The target is the primase-helicase zinc-binding domain-containing protein from Aeromonas.

Target sequence: MTMAIKGGASPRFVSDVAAAACGHWPELLAAVGIDTPSRGKHGPCPACGGKDRFRLDDKGGRGTWICSQCGNGDGLDLVCRVFSTPPKEAAELIAPLVGLPAGGLDPIERERIQRQQQARAEQ

Starting nanobody, numbered sequentially along the chain: QVQLAESGGGLVQPGGSLRLSCSASGGLTLKYYVGWYRQAPGKQRELVASITNIGGERTNYADSVKGRFTISRDNVEKRVYLEMNNLKPEDTAVYYCNAIWKAKQYWGQGTQVTVSS

The two are predicted to dock like this:
Amino acid sequence: MTMAIKGGASPRFVSDVAAAACGHWPELLAAVGIDTPSRGKHGPCPACGGKDRFRLDDKGGRGTWICSQCGNGDGLDLVCRVFSTPPKEAAELIAPLVGLPAGGLDPIERERIQRQQQARAEQ
Amino acid sequence: QVQLAESGGGLVQPGGSLRLSCSASGGLTLKYYVGWYRQAPGKQRELVASITNIGGERTNYADSVKGRFTISRDNVEKRVYLEMNNLKPEDTAVYYCNAIWKAKQYWGQGTQVTVSS
């Protein structure tokens, strides 16, 4: 039997953030600086810059989108693509905006992750 | 360029009140997430209060300040305030304004609050 030492990490953090973001994606995207055309209209893709390739559909409040060059995804996928980040980092940008507390991660583990991210950005 | 500025700190007696103000310049907006944090000497920076308007205006408070502190936003003046009442010596700290904009966190330089006889 192997005892795993855990620092209180939340294995559901990304899904919790996505659930809290549901229904708020147009406003959330604006808050993080991602410009999108009006819902349902074509326009420039915020990820690739292509003219008139992108549409934000926001199906089921999930922030769904399509770009003829980049493919498709939900709101969190768009954040990942625009900022070139993994899903965990994208979720960390969104969590405070939707009022999701750091309680999904214990404070020691959150600080460790933040230090790791800062160290990687400095390389 | 993009900056946050805190004001309103100072020295007060226990039981006194202060109002901190946070403003932004350089295109930074305070209409989404703003948090007030504090850091006492030798301690970690801790969240004191936060306000967001996504999905409706919501506020959150540290247990140690509930009922004594109130965060608010003035959209006309484009400022966020922290009203601090019934101040205690343990509230002594540097208070920082924090905002999230374009996937980055921004911090002010901090304002000192000292609660002492």
């Amino acid at each position: 039997m192997t005892m795993a030492i855990k620092g209180g990490a939340s294995p559901r953090f990304v899904s919790d953030v996505a659930a809290a973001a549901c229904g708020h994606w147009p406003e959330l995207l604006a808050a993080v600086g991602i410009d999108t055309p009006s819902r349902g209209k074509h326009g420039p893709c915020p990820a690739c810059g292509g003219k008139d390739r992108f549409r934000l559909d926001d199906k089921g409040g999930r922030g769904t989108w399509i770009c003829s060059q980049c493919g498709n995804g939900d709101g969190l996928d768009l954040v990942c693509r625009v900022f070139s980040t993994p899903p965990k980092e994208a979720a960390e940008l969104i969590a405070p905006l939707v009022g999701l507390p750091a309680g999904g991660l214990d404070p020691i583990e959150r600080e460790r992750i933040q230090r790791q991210q800062q160290a990687r950005a400095e390389q | 360029q993009v900056q946050l500025a805190e004001s309103g700190g100072g020295l007060v007696q226990p039981g006194g009140s202060l109002r901190l103000s946070c403003s932004a310049s350089g295109g930074l907006t305070l209409k989404y997430y703003v948090g007030w944090y504090r850091q006492a000497p030798g301690k970690q920076r801790e969240l004191v209060a936060s306000i967001t308007n996504i999905g409706g205006e919501r506020t959150n408070y540290a247990d140690s300040v509930k009922g004594r502190f109130t965060i608010s936003r003035d959209n006309v003046e484009k400022r966020v305030y922290l009203e601090m009442n019934n101040l205690k010596p343990e509230d002594t700290a540097v208070y920082y304004c924090n905002a999230i904009w374009k996937a980055k966190q921004y911090w002010g330089q901090g304002t000192q609050v000292t609660v002492s006889s």

All structures and changes in binding described here were predicted by computation, and none was measured.

## Round 1: positions 32, 58 and 101

The nanobody received Y to M at position 32, R to Y at position 58 and W to F at position 101. Its Y32 had rested on target A31, which W101 only grazed, and R58 had hydrogen-bonded to the backbone of target V98.

Predicted affinity fell, so the starting design remained the template for further substitutions. The variant could not be placed reliably on the target, leaving no contacts to explain the loss.

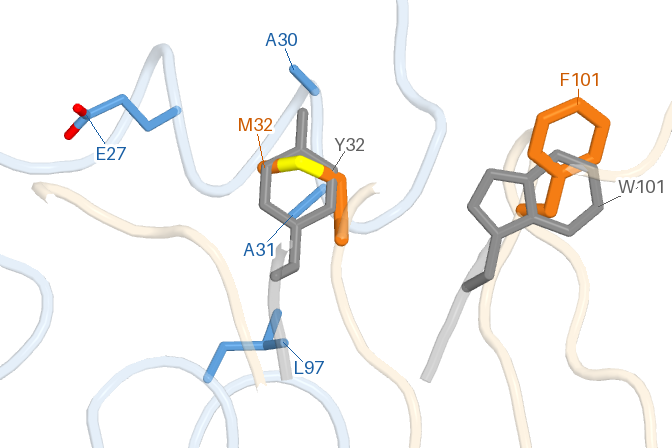
Y to M at position 32 and W to F at position 101 near target A31, with old side chains gray, new ones orange and target residues blue. Only one of the repeated predictions is pictured each time, with dashes for its possible hydrogen bonds; the text counts only contacts that most of the models share.

## Round 2: positions 52, 100 and 102

The substitutions were T to V at position 52, I to Y at position 100 and K to R at position 102. T52 had hydrogen-bonded to the backbone of target L97, I100 had touched target P96, and K102 had brushed target residues 31 to 33.

Predicted affinity rose sharply, and this variant became the template. In a shifted pose, Y100 lay against target L93, P96 and L97 and hydrogen-bonded to the L93 backbone. V52 met target G99, while R102 touched target G33 and formed a backbone-to-backbone hydrogen bond with A31. Tyrosine plausibly suited its patch by offering a broad ring and a hydroxyl, though no substitution could be credited alone.

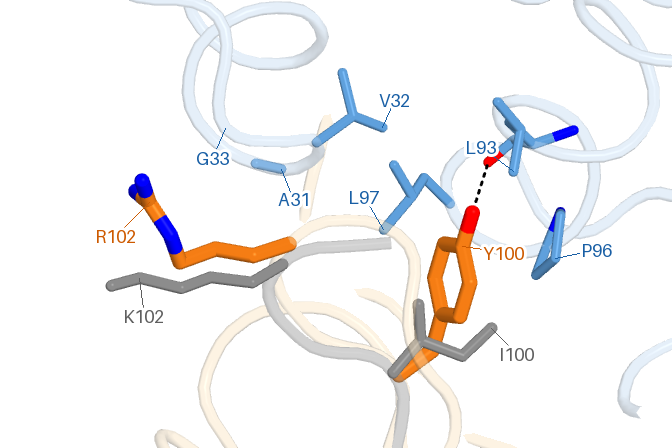
I to Y at position 100 and K to R at position 102, with target A31, G33, L93, P96 and L97.

## Round 3: position 103

In CDR3, A to G at position 103 removed a methyl group that had touched target F83.

A large decrease in predicted affinity followed. G103 made a backbone hydrogen bond with target V32, but the F83 contact disappeared, as did contacts at binder positions 32 and 52. Lost nonpolar packing and a more flexible loop may both have contributed.

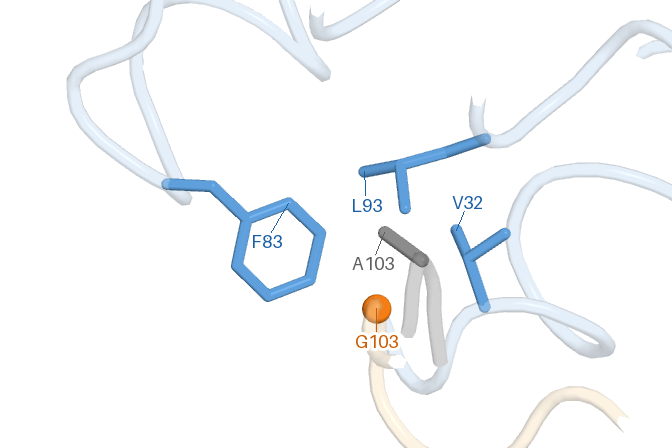
A to G at position 103, beside target V32, F83 and L93.

## Round 4: position 52

V to Q at position 52 replaced the CDR2 valine lying against target G99.

Predicted affinity fell steeply. The glutamine only skimmed target residues 96 to 99, and binder Y32 lost target L97. A long polar side chain probably fitted here less well than compact valine.

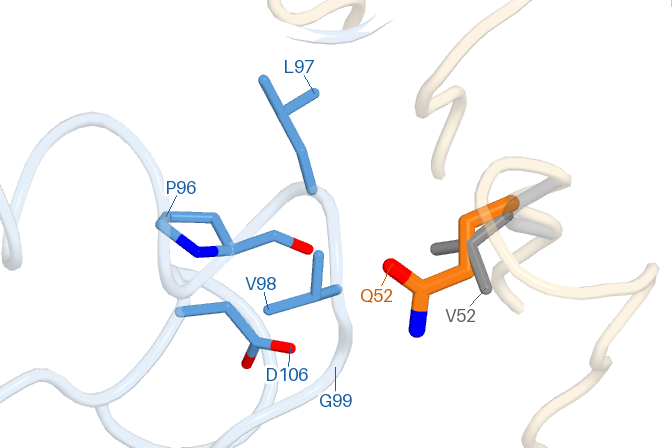
V to Q at position 52, along target P96 to G99.

## Round 5: position 105

Next came Q to D at position 105, where the glutamine had made only glancing contact with target P107, R110 and Q114.

Predicted affinity increased, and D105 joined the template. It sat against target P107 and formed a salt bridge with R110. Either the fit of the shorter side chain or its negative charge could have helped.

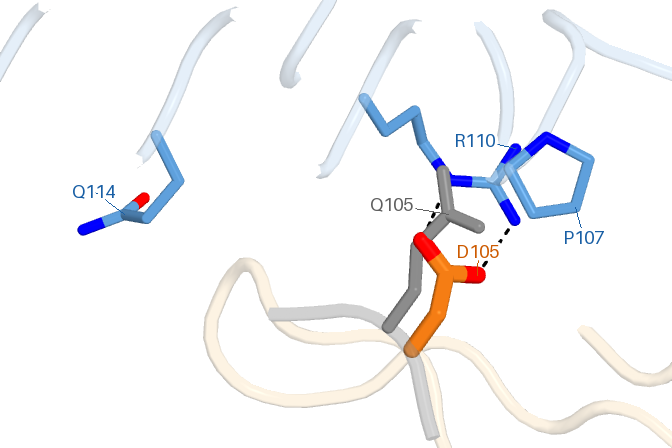
Q to D at position 105, facing target P107, R110 and Q114.

## Round 6: positions 33, 54 and 102

This round combined Y to W at position 33, I to V at position 54 and R to L at position 102. On the target, the tyrosine had touched P96, the isoleucine H24, E27 and L28, and the arginine A31 and G33.

Predicted affinity decreased greatly. No dependable pose emerged, so the cause remained unclear.

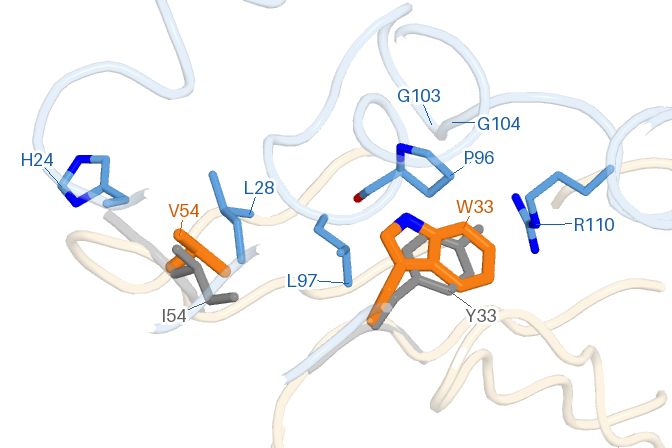
Y to W at position 33 and I to V at position 54, overlaid on the template's pose near target H24, L28 and P96.

## Round 7: positions 33, 55 and 102

The variant carried Y to I at position 33, G to K at position 55 and R to E at position 102. The old residues had contacted target P96, H24 (faintly), and A31 and G33, respectively.

Predicted affinity fell far below the template's. Yet I33 and E102 kept the old contacts, and K55 reached target H24, V98 and the A20 backbone. Glutamate near target D35 might have been unfavorable, but the contacts gave no clear explanation.

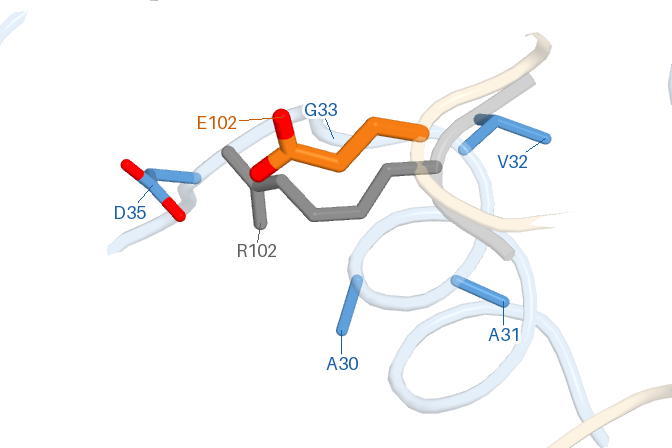
R to E at position 102, near target A31, G33 and D35.

## Round 8: positions 50, 54 and 55

CDR2 received S to T at position 50, I to L at position 54 and G to H at position 55. S50 had lacked a consistent partner, I54 had covered target H24, E27 and L28, and G55 had grazed H24.

The result was a large fall in predicted affinity. T50 stayed unengaged, L54 traded target E27 for L97 and V98, and H55 hydrogen-bonded to target H24 and the A20 backbone. These added contacts left the loss unexplained: a busier interface need not be a better one.

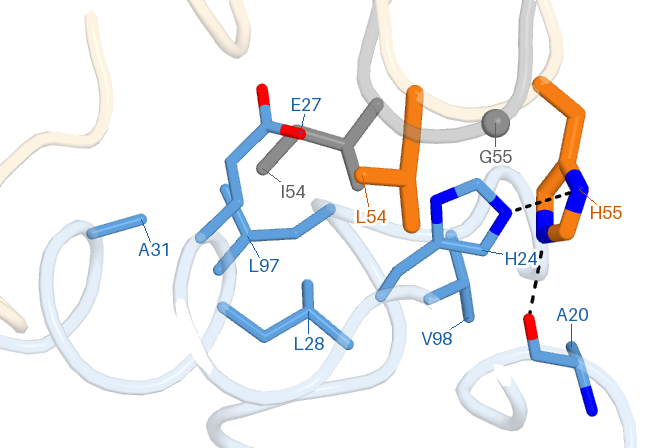
I to L at position 54 and G to H at position 55, with target A20, H24, L28, L97 and V98.

## Round 9: positions 52, 103 and 105

V to N at position 52 accompanied A to Y at position 103 and D to Y at position 105. The old residues had engaged target G99, F83, and P107 and R110, respectively.

Predicted affinity decreased sharply. N52 hydrogen-bonded to the backbone of target P96, and both tyrosines kept their predecessors' neighbors, but the salt bridge was gone. Polarity at 52 or bulk in CDR3 could have been responsible.

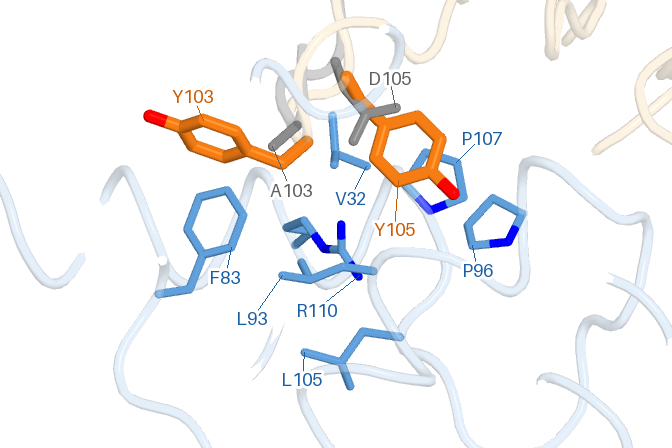
A to Y at position 103 and D to Y at position 105, with target F83, P96, P107 and R110.

## Round 10: position 102

R to N at position 102 replaced the arginine that touched target G33 and bonded to the A31 backbone.

Predicted affinity held about level, and the template kept R102. Asparagine lost the G33 contact but preserved the bond between backbones, suggesting that the main chain mattered more here than the positive charge.

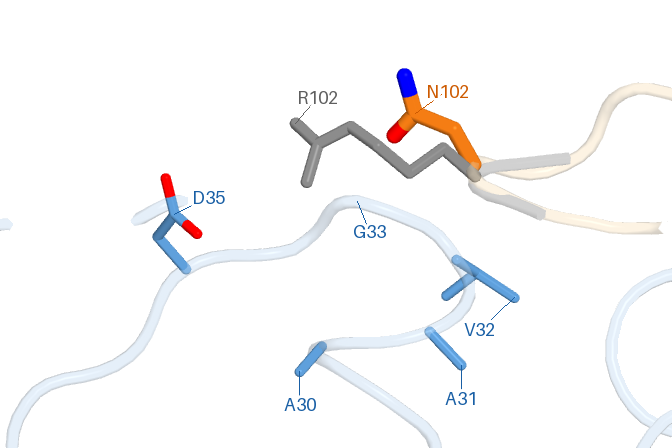
R to N at position 102, beside target A31 and G33.

## Round 11: positions 100, 102 and 105

R to N at position 102 returned, alongside Y to I at position 100 and D to L at position 105. Y100 had contacted target L93, P96, L97 and R110; R102, target A31 and G33; and D105, target P107 and R110.

This time predicted affinity fell heavily. The pose moved: I100 retained only target L93 and L97, N102 bonded to the backbone of target V32, and L105 found no stable partner. Since N102 alone was tolerated, the other two substitutions were the likelier causes.

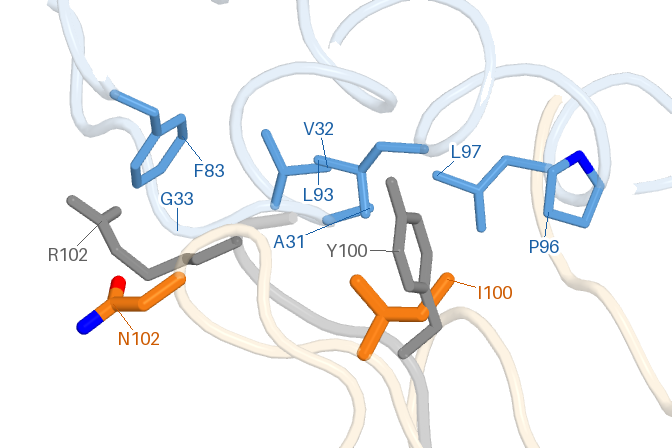
Y to I at position 100 and R to N at position 102, with target A31, V32, L93 and L97.

## Round 12: positions 52, 54 and 103

The substitutions were V to Y at position 52, I to E at position 54 and A to L at position 103. On the target, the valine had touched G99, the isoleucine H24, E27 and L28, and the alanine F83.

Predicted affinity decreased by a wide margin. Y52 kept target G99, and L103 added target V32, L93 and Q114. E54, however, lost the isoleucine's packing and brought a negative charge close to target E27, making repulsion a plausible contributor.

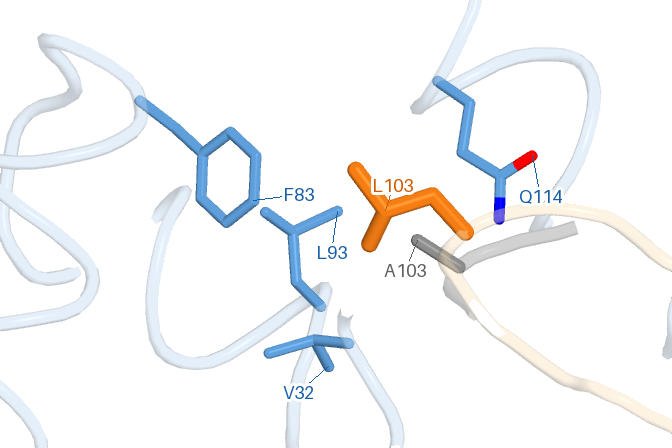
A to L at position 103, among target V32, F83, L93 and Q114.

## Round 13: position 33

In CDR1, Y to L at position 33 replaced a ring resting on target P96.

Predicted affinity was essentially unchanged, and Y33 stayed. Leucine also lay on P96, while contacts elsewhere rearranged, so an aromatic ring appeared dispensable.

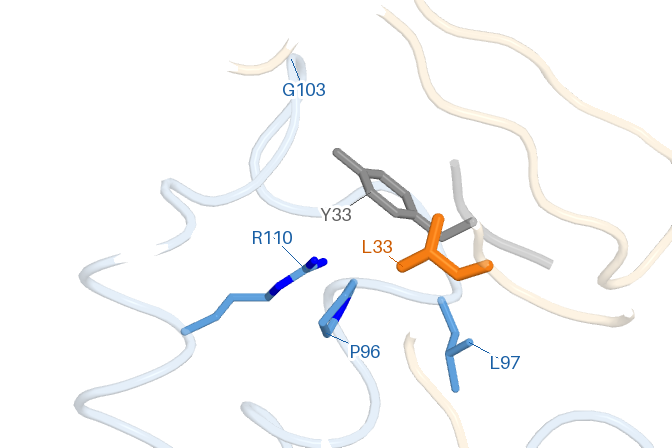
Y to L at position 33, next to target P96 and L97.

## Round 14: position 100

Y to I at position 100 was tested alone, removing the ring that touched target L93, P96, L97 and R110.

Predicted affinity fell. Isoleucine reached only P96 and R110 and could not hydrogen-bond to the L93 backbone. This reversal supported a role for tyrosine in the round 2 gain, probably through its reach and its hydroxyl.

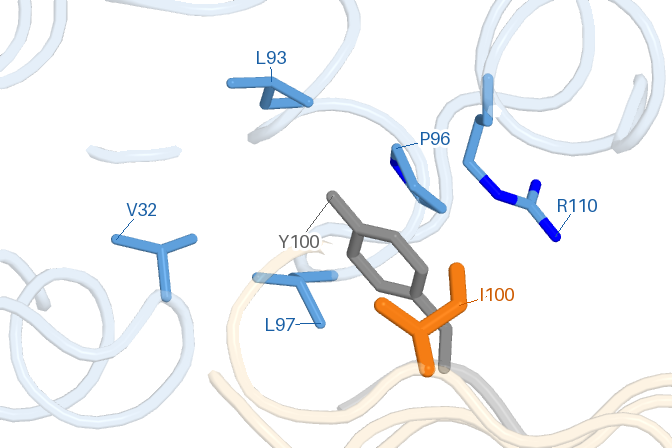
Y to I at position 100, with target L93, P96, L97 and R110.

## Round 15: position 105

D to N at position 105 neutralized the side chain that touched target P107 and paired with R110.

Predicted affinity hardly moved, and the template retained D105. Asparagine lost the salt bridge but stayed against P107 and hydrogen-bonded to its backbone. A short polar side chain therefore seemed sufficient, with the new bond perhaps compensating.

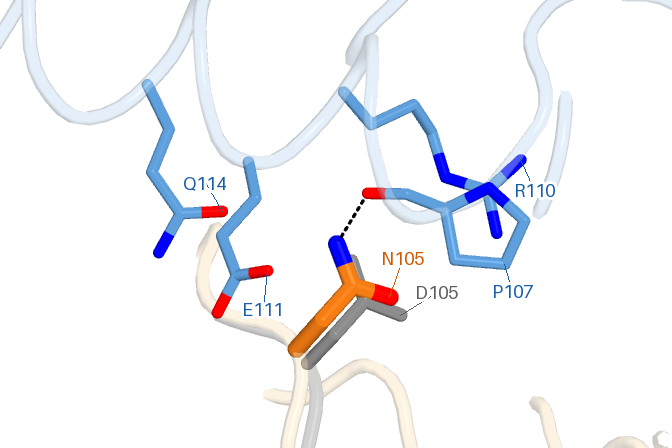
D to N at position 105, near target P107 and R110.

## Round 16: positions 54, 100 and 105

I to V at position 54 came with Y to N at position 100 and D to E at position 105. The old residues had contacted the target around L28, around P96, and at P107 and R110, respectively.

Predicted affinity fell steeply. In an altered pose, V54 touched target H24, L28 and L97, N100 scarcely reached target P96, and E105 made no lasting contact. Disengagement of the two CDR3 positions likely contributed.

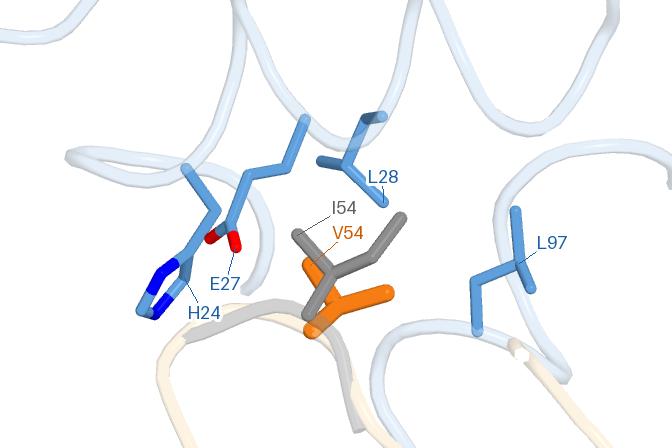
I to V at position 54, with target H24, E27, L28 and L97.

## What the predictions favor

The best design came from round 5 and carried the substituted residues V52, Y100, R102 and D105. Its predicted affinity was far above the starting nanobody's, and its interface was modelled with confidence.

Final sequence: QVQLAESGGGLVQPGGSLRLSCSASGGLTLKYYVGWYRQAPGKQRELVASIVNIGGERTNYADSVKGRFTISRDNVEKRVYLEMNNLKPEDTAVYYCNAYWRAKDYWGQGTQVTVSS

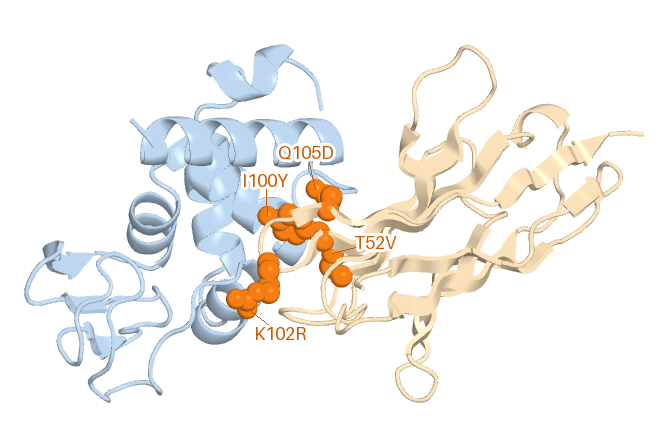
The final complex, with the target pale blue, the binder pale orange and side chains that differ from the start as orange spheres.

The predictions favor a binder that covers target L93, P96 and L97 with tyrosine at position 100 and offers a short polar residue, D or N, at 105 beside target P107 and R110. They also favor compact nonpolar residues nearby: alanine at 103 against target F83 and valine at 52 against target G99. Binder position 33 accepts Y or L on target P96, and 102 accepts R or N, both keeping the backbone bond to target A31.

Binder Y32, I54 and R58 also carry the interface. They and G55 are reasonable to keep, although they were changed only in combinations. The predictions disfavor glycine at 103, glutamine at 52 and isoleucine at 100, and, less certainly, a negative charge at 54 beside target E27 or a longer side chain at 105.